Designing an antibody Fv against a DUF433 domain-containing protein

The target was a DUF433 domain-containing protein from Nostocales, or possibly one domain of it: MTLNNLLEIQGIIHRDSEIMGGVPVFVGTRVPLQTFFDYLEGENGLAEFISDFPYLETQTMKVLESRIFCIAQ

The starting binder was an antibody Fv: VH: EVQLVESGGGLVQPGGSLRLSCAASGYTIGSHETHWVRQAPGKGLEWVGYNYPYFGLINYNEKFKGRFTISSDKSKNTAYLQMNSLRAEDTAVYYCSRFDNRNDVFYWGQGTLVTVSS VL: DIQMTQSPSSLSASVGDRVTITCRASQAVFNFLAWYQQKPGKAPKLLIYSASNLQTGVPSRFSGSGSGTDFTLTISSLQPEDFATYYCQEYIATPYTFGQGTKVEIK

Co-folded model of the target and the binder:
């Protein structure tokens, strides 16, 4: 099972052709999942993402947890 | 400092074509959304479309599909709006705007006037 | 498509008055709602983003409230420089749509 499919089943992300052209976004936002991963490439990127998108703090923790689960499979 | 400068507006006859340019500075155009918004004289604001090269996205207001084409040239840090088959109702000031999804801020240019008249 | 309806279309008020402009979306836009001020011959100026966040450099007499579908821009004490047209805009889903505008005239 892919990370994106897991996150979609969990209701963390979704795709809608009218929101960012169907790019996976956090539910209830227009913030792409890829933007989160782009932040992680930087030093202190998680803290910077949460600072810029504080309303997504819970969702970011779920993304990290699910990513670890997918790697462990 | 983020700046956007529109150019290429002018007088054109109905059925004609015109290409508008949006020269960006202070950021890389391919990493942000570039929106086109127009305002007819005495009227409100109308969204035309946007381009977000990082995600490979181009979206149009359905009203303009087939006549207007949005593009960008990363080497010149410039976005373009190609307008074909122009009509009198396309007369407007055309703005380009950069959306920064980190702070939900739109940065606007000063606009360029397009007049479609016989 | 999301329809954005502003009220009122115009108003006249005196310096010092509290002015309230409302904006209703036909579908949920969550907090992806901006307010702009536009003076004749000028580009729109961002006042409020994310429904309630004041843009840097905007006077604190401006405030935004609401979420989901119903939003309000408030000017707590109207000043002479606030004569302008005000627009709301949703930016959650394409096509992005603006309200029709509210013209504020100073008596």
């Amino acid at each position: 099972m892919t990370l994106n499919n897991l996150l979609e089943i969990q209701g963390i992300i979704h795709r809608d052709s009218e929101i960012m052209g169907g790019v996976p976004v956090f539910v209830g936002t227009r913030v792409p999942l890829q933007t989160f991963f782009d932040y992680l490439e930087g030093e202190n990127g998680l803290a910077e993402f949460i600072s810029d998108f504080p309303y997504l703090e819970t969702q970011t923790m779920k993304v990290l947890e699910s990513r670890i689960f997918c790697i462990a499979q | 400092e983020v700046q956007l400068v529109e150019s290429g507006g002018g007088l054109v006859q109905p059925g004609g074509s015109l290409r508008l340019s949006c020269a960006a500075s202070g950021y890389t155009i391919g990493s942000h959304e570039t929106h086109w918004v127009r305002q007819a004289p005495g009227k409100g604001l109308e969204w035309v479309g946007y381009n977000y090269p990082y995600f490979g996205l181009i979206n149009y207001n359905e009203k303009f599909k087939g006549r207007f084409t949005i593009s960008s040239d990363k080497s010149k840090n410039t976005a373009y709006l190609q307008m074909n088959s122009l009509r009198a109702e396309d007369t407007a000031v055309y703005y380009c705007s950069r959306f920064d999804n980190r702070n939900d801020v739109f940065y606007w240019g000063q606009g360029t006037l397009v007049t479609v008249s016989s | 498509d999301i329809q954005m309806t502003q009220s009122p279309s115009s108003l006249s008020a005196s310096v010092g008055d509290r002015v309230t402009i409302t904006c209703r979306a036909s579908q949920a836009v969550f907090n992806f709602l901006a307010w702009y001020q536009q003076k004749p011959g000028k580009a729109p100026k961002l006042l409020i983003y994310s429904a309630s966040n004041l843009q840097t450099g905007v006077p604190s007499r401006f405030s935004g409230s609401g979420s989901g579908t119903d939003f309000t821009l408030t000017i707590s004490s109207l000043q002479p420089e606030d004569f302008a047209t005000y627009y709301c805009q949703e930016y959650i889903a394409t096509p992005y749509t603006f309200g029709q505008g509210t013209k504020v005239e100073i008596k």

Numbering is sequential along each chain. Binder residues are marked VH or VL, and all others belong to the target. Every structure and binding outcome here came from computation, and none was measured.

The site combined target loops, including Glu18 to Gly21 and Gly28 to Arg30, with helical residues such as Gln34, Asp38 and Tyr39. CDR-H2 lay over Met20 and reached the helix, while CDR-L3 ran past Glu18. Both binder chains met at Arg30.

1. The first design put tyrosine in place of VH Leu57, a CDR-H2 residue resting on Met20 and Gly21. In short, the prediction was much worse binding. No reliable pose emerged, so the cause was uncertain, though the ring may have been too large for this spot.

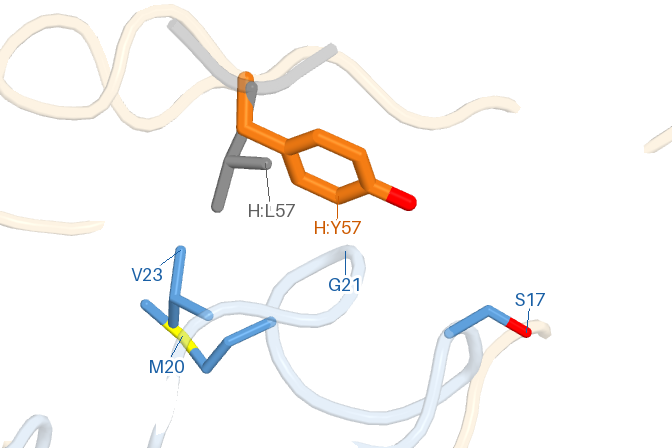
Tyrosine (orange) in place of VH Leu57 (gray), with target Ser17, Met20, Gly21 and Val23 in blue. Throughout, dashed lines are the polar contacts of just the one model drawn; the text counts only contacts that most of the models share.

2. Lysine went in place of VH Tyr54, which touched Gln34 and hydrogen-bonded to Asp38 from CDR-H2. This variant roughly kept its predicted affinity, and the template, the best design so far, was unchanged. The lysine formed a salt bridge with Asp38, but VH Phe55 lost contact with Met20 and Val23, perhaps cancelling the benefit.

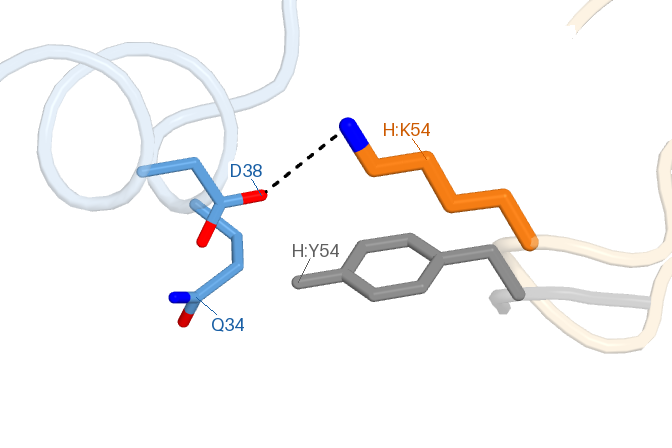
Lysine in place of VH Tyr54, with target Gln34 and Asp38.

3. Serine was tried in place of VL Phe30, which lay against Gly28 from CDR-L1. Computed affinity declined sharply. The complex could not be modelled with confidence, leaving no contacts to explain the drop.

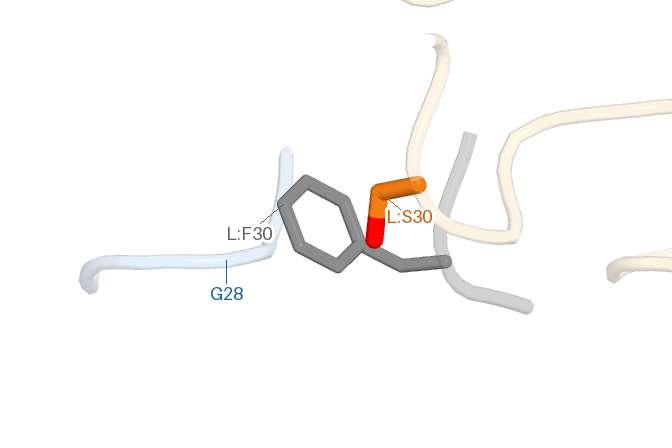
Serine in place of VL Phe30, with target Gly28.

4. This design had tyrosine in place of VL Thr94, a CDR-L3 residue that hydrogen-bonded to the backbone of Glu18 through both main chain and side chain. The predicted result was far weaker binding. The pose was uncertain, but tyrosine probably could not put its hydroxyl where the short threonine had.

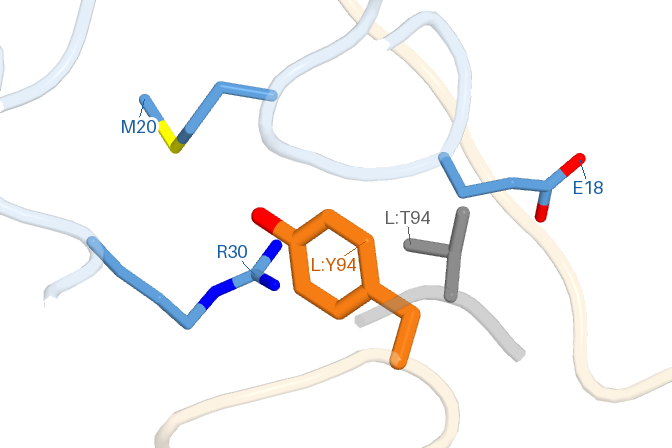
Tyrosine in place of VL Thr94, with target Glu18, Met20 and Arg30.

5. Leucine went in place of VL Phe30, the ring beside Gly28. The variant lost a great deal of predicted affinity and gave no dependable pose. Hydrophobic character alone was apparently not enough here.

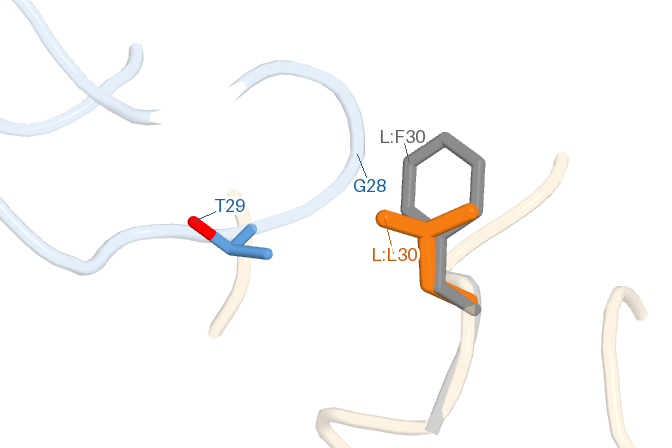
Leucine in place of VL Phe30, laid onto the template's pose, with target Gly28 and Thr29.

6. Isoleucine was tried in place of VH Leu57, over Met20 and Gly21. Modelled affinity improved, and this design became the template. Isoleucine touched the same residues, so the contacts did not explain the gain. Its branched shape may have fitted the loop better than either leucine or the bulkier tyrosine.

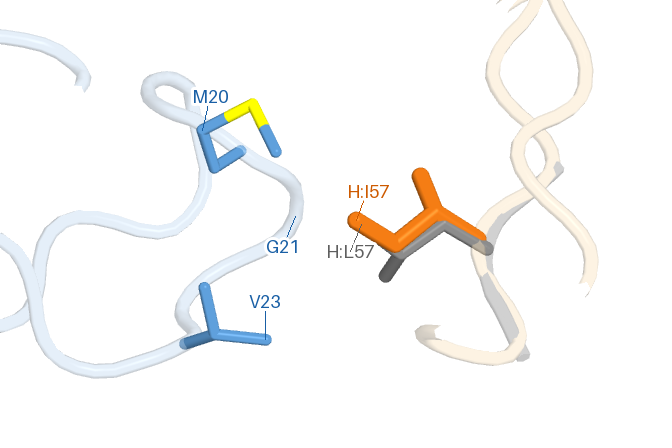
Isoleucine in place of VH Leu57, with target Met20, Gly21 and Val23.

7. Next came tyrosine in place of VL Ala93, which touched Glu18 from CDR-L3. The prediction was better binding, and the replacement was carried forward. The tyrosine reached Ile19 as well as Glu18, and VL Ile92 gained Ile19 while leaving Arg30. VL Asp1 also no longer sat near the like-charged Glu18. Wider nonpolar contact and less repulsion could both have helped.

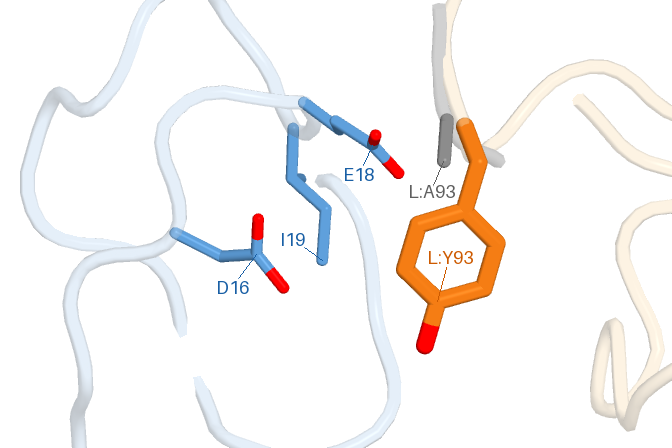
Tyrosine in place of VL Ala93, with target Asp16, Glu18 and Ile19.

8. Alanine went in place of VH Phe55, the CDR-H2 ring lying among Met20, Val23, Pro32 and Gln34. The variant lost predicted affinity. Alanine made no lasting contact with the target, VH Ile57 lost Gly21, and VL Ile92 lost Thr29. A methyl group was presumably too small to cover this largely hydrophobic patch.

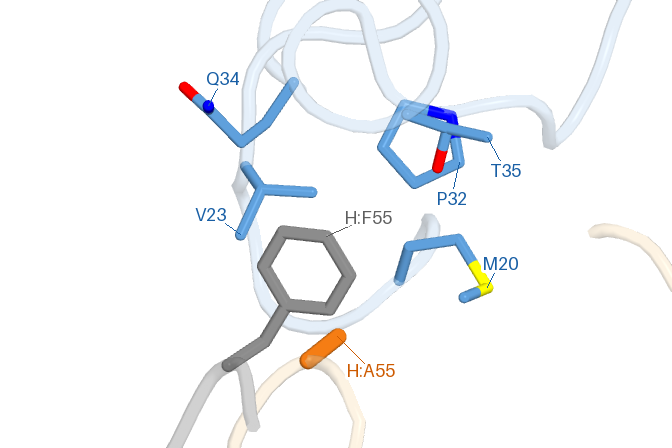
Alanine in place of VH Phe55, with target Met20, Val23, Pro32, Gln34 and Thr35.

9. Leucine was tried in place of VL Tyr93, which covered Glu18 and Ile19. Computed affinity declined, so the tyrosine stayed. Leucine reached the same residues, leaving the difference unexplained, although a broad ring may have covered them more fully than leucine or alanine could.

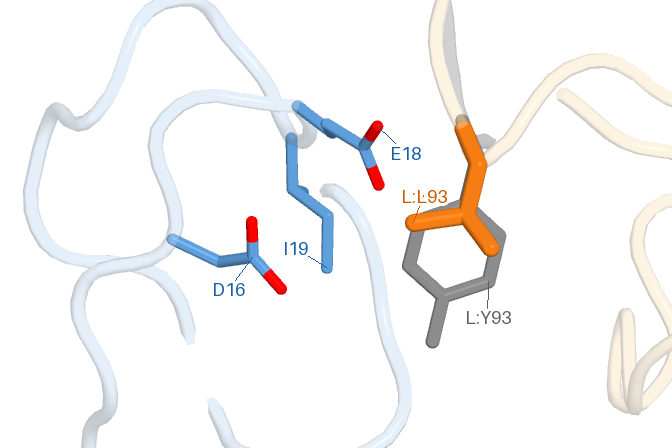
Leucine in place of VL Tyr93, with target Asp16, Glu18 and Ile19.

10. This design combined isoleucine in place of VH Asn101, which only grazed Arg30, Pro32 and Phe53 from CDR-H3, with asparagine in place of VL Phe30, beside Gly28. The predicted result was better binding, and both replacements entered the template. VH Ile101 settled against Pro32 and Thr35, plausibly burying more nonpolar surface. VL Asn30 hydrogen-bonded to the backbone of Gly28, a bond that leucine's side chain cannot make and serine may have been too short for. Neither replacement was tried alone, so the credit could not be divided.

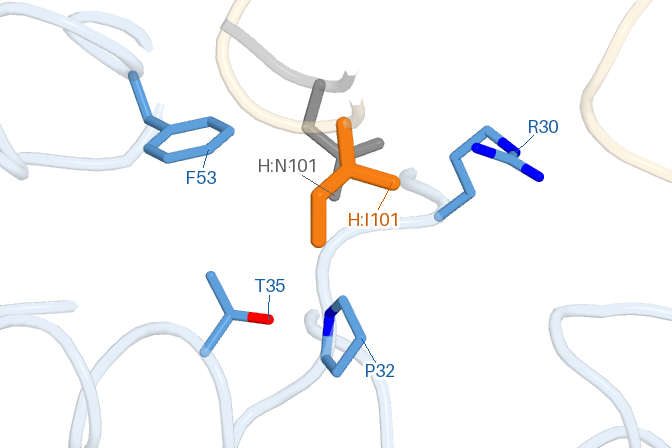
Isoleucine in place of VH Asn101, with target Arg30, Pro32, Thr35 and Phe53.

11. Arginine went in place of VL Tyr91, a CDR-L3 residue that lay against Arg30 and hydrogen-bonded to it through its own backbone. The variant lost modelled affinity. The new arginine scarcely met Arg30, and VH Phe99 and VL Phe32 lost that contact, although VH Arg102 gained Phe53. A positive charge beside Arg30 probably disturbed its aromatic surroundings.

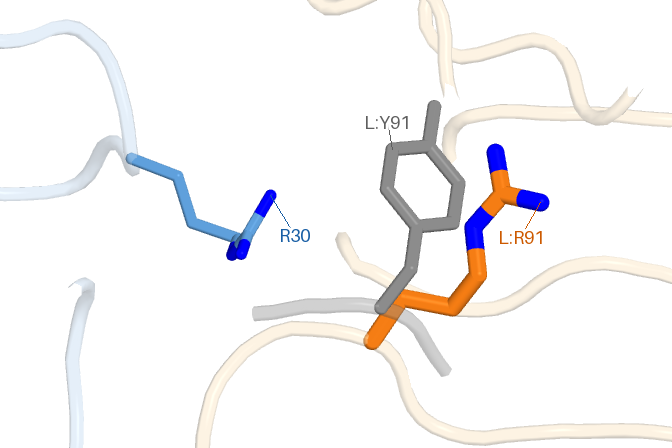
Arginine in place of VL Tyr91, with target Arg30.

12. Phenylalanine in place of VL Tyr96 removed the CDR-L3 hydroxyl that hydrogen-bonded to Arg30. Predicted affinity declined. The ring still touched Arg30 and some contacts formed elsewhere, but VH Phe99 left Arg30, VH Arg102 left Tyr39, and VL Asn30 lost its bond to Gly28. The hydroxyl seemed to help position Arg30 and its loop.

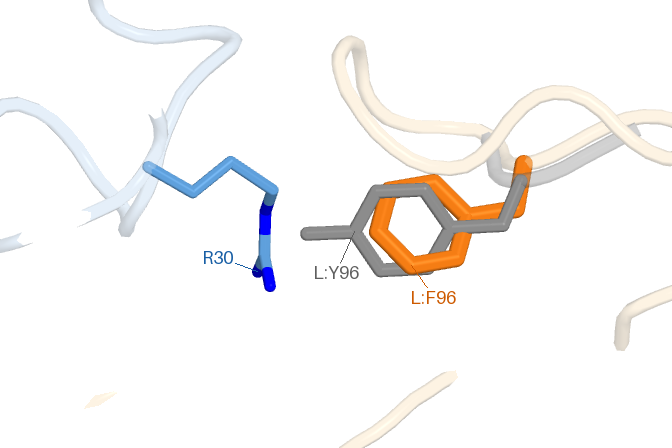
Phenylalanine in place of VL Tyr96, with target Arg30.

13. Histidine was tried in place of VH Glu33, the CDR-H1 salt-bridge partner of Arg30. In short, binding was expected to be much worse. Histidine touched Met20 instead, and VH Tyr54 no longer rested against Asp38. A mostly neutral side chain presumably could not balance the arginine's charge.

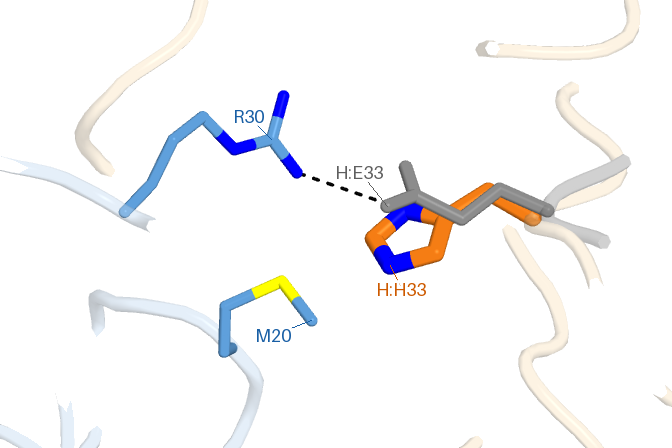
Histidine in place of VH Glu33, with target Met20 and Arg30.

14. Serine went in place of VH Tyr54, which in this template lay against Asp38 and hydrogen-bonded to it. The variant lost computed affinity. Serine made no consistent target contact, and VH Phe55 lost Met20 and Val23. Lysine had caused the same losses but still engaged Asp38, which suggested that reach mattered here.

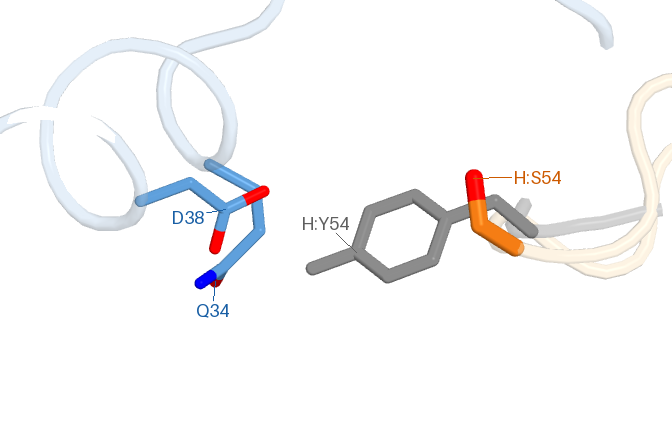
Serine in place of VH Tyr54, with target Gln34 and Asp38.

15. This design paired aspartate in place of VH Phe99, a CDR-H3 ring against Arg30, with tyrosine in place of VL Ile92, which touched Ile19 and Thr29 from CDR-L3. Predicted affinity declined, and the template stood. Yet the aspartate formed a salt bridge with Arg30, the tyrosine added Gly28 and Arg30 to the old contacts, and VH Arg102 gained Phe53. These gains did not explain the result. Burying another charge may have been costly, but neither replacement could be blamed alone.

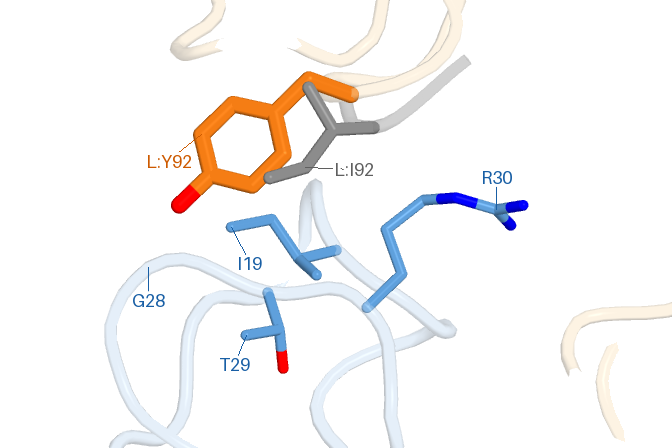
Tyrosine in place of VL Ile92, with target Ile19, Gly28, Thr29 and Arg30.

The best overall was design 10, predicted to bind far better than the start. It carried VH Ile57, VH Ile101, VL Asn30 and VL Tyr93: VH: EVQLVESGGGLVQPGGSLRLSCAASGYTIGSHETHWVRQAPGKGLEWVGYNYPYFGIINYNEKFKGRFTISSDKSKNTAYLQMNSLRAEDTAVYYCSRFDIRNDVFYWGQGTLVTVSS VL: DIQMTQSPSSLSASVGDRVTITCRASQAVNNFLAWYQQKPGKAPKLLIYSASNLQTGVPSRFSGSGSGTDFTLTISSLQPEDFATYYCQEYIYTPYTFGQGTKVEIK

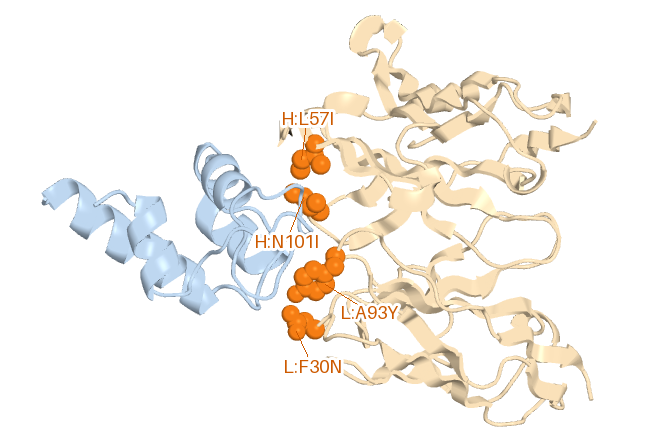
The final complex, with the target pale blue, the binder pale orange and the side chains that differ from the start as orange spheres.

The predictions favored a binder built around Arg30, with a carboxylate at VH 33, a tyrosine hydroxyl at VL 96 and aromatic neighbors such as VL Tyr91. They favored a large hydrophobic ring at VH 55 and isoleucine at VH 57 over Met20, and a long hydrogen-bond donor at VH 54 for Asp38. Along Glu18 and Ile19 they preferred tyrosine at VL 93 and threonine at VL 94. Isoleucine at VH 101 and asparagine at VL 30 were favored as a pair. They disfavored removing the acid from VH 33, adding positive charge at VL 91, shrinking VH 54 or VH 55, placing tyrosine at VH 57 or VL 94, and using serine or leucine at VL 30.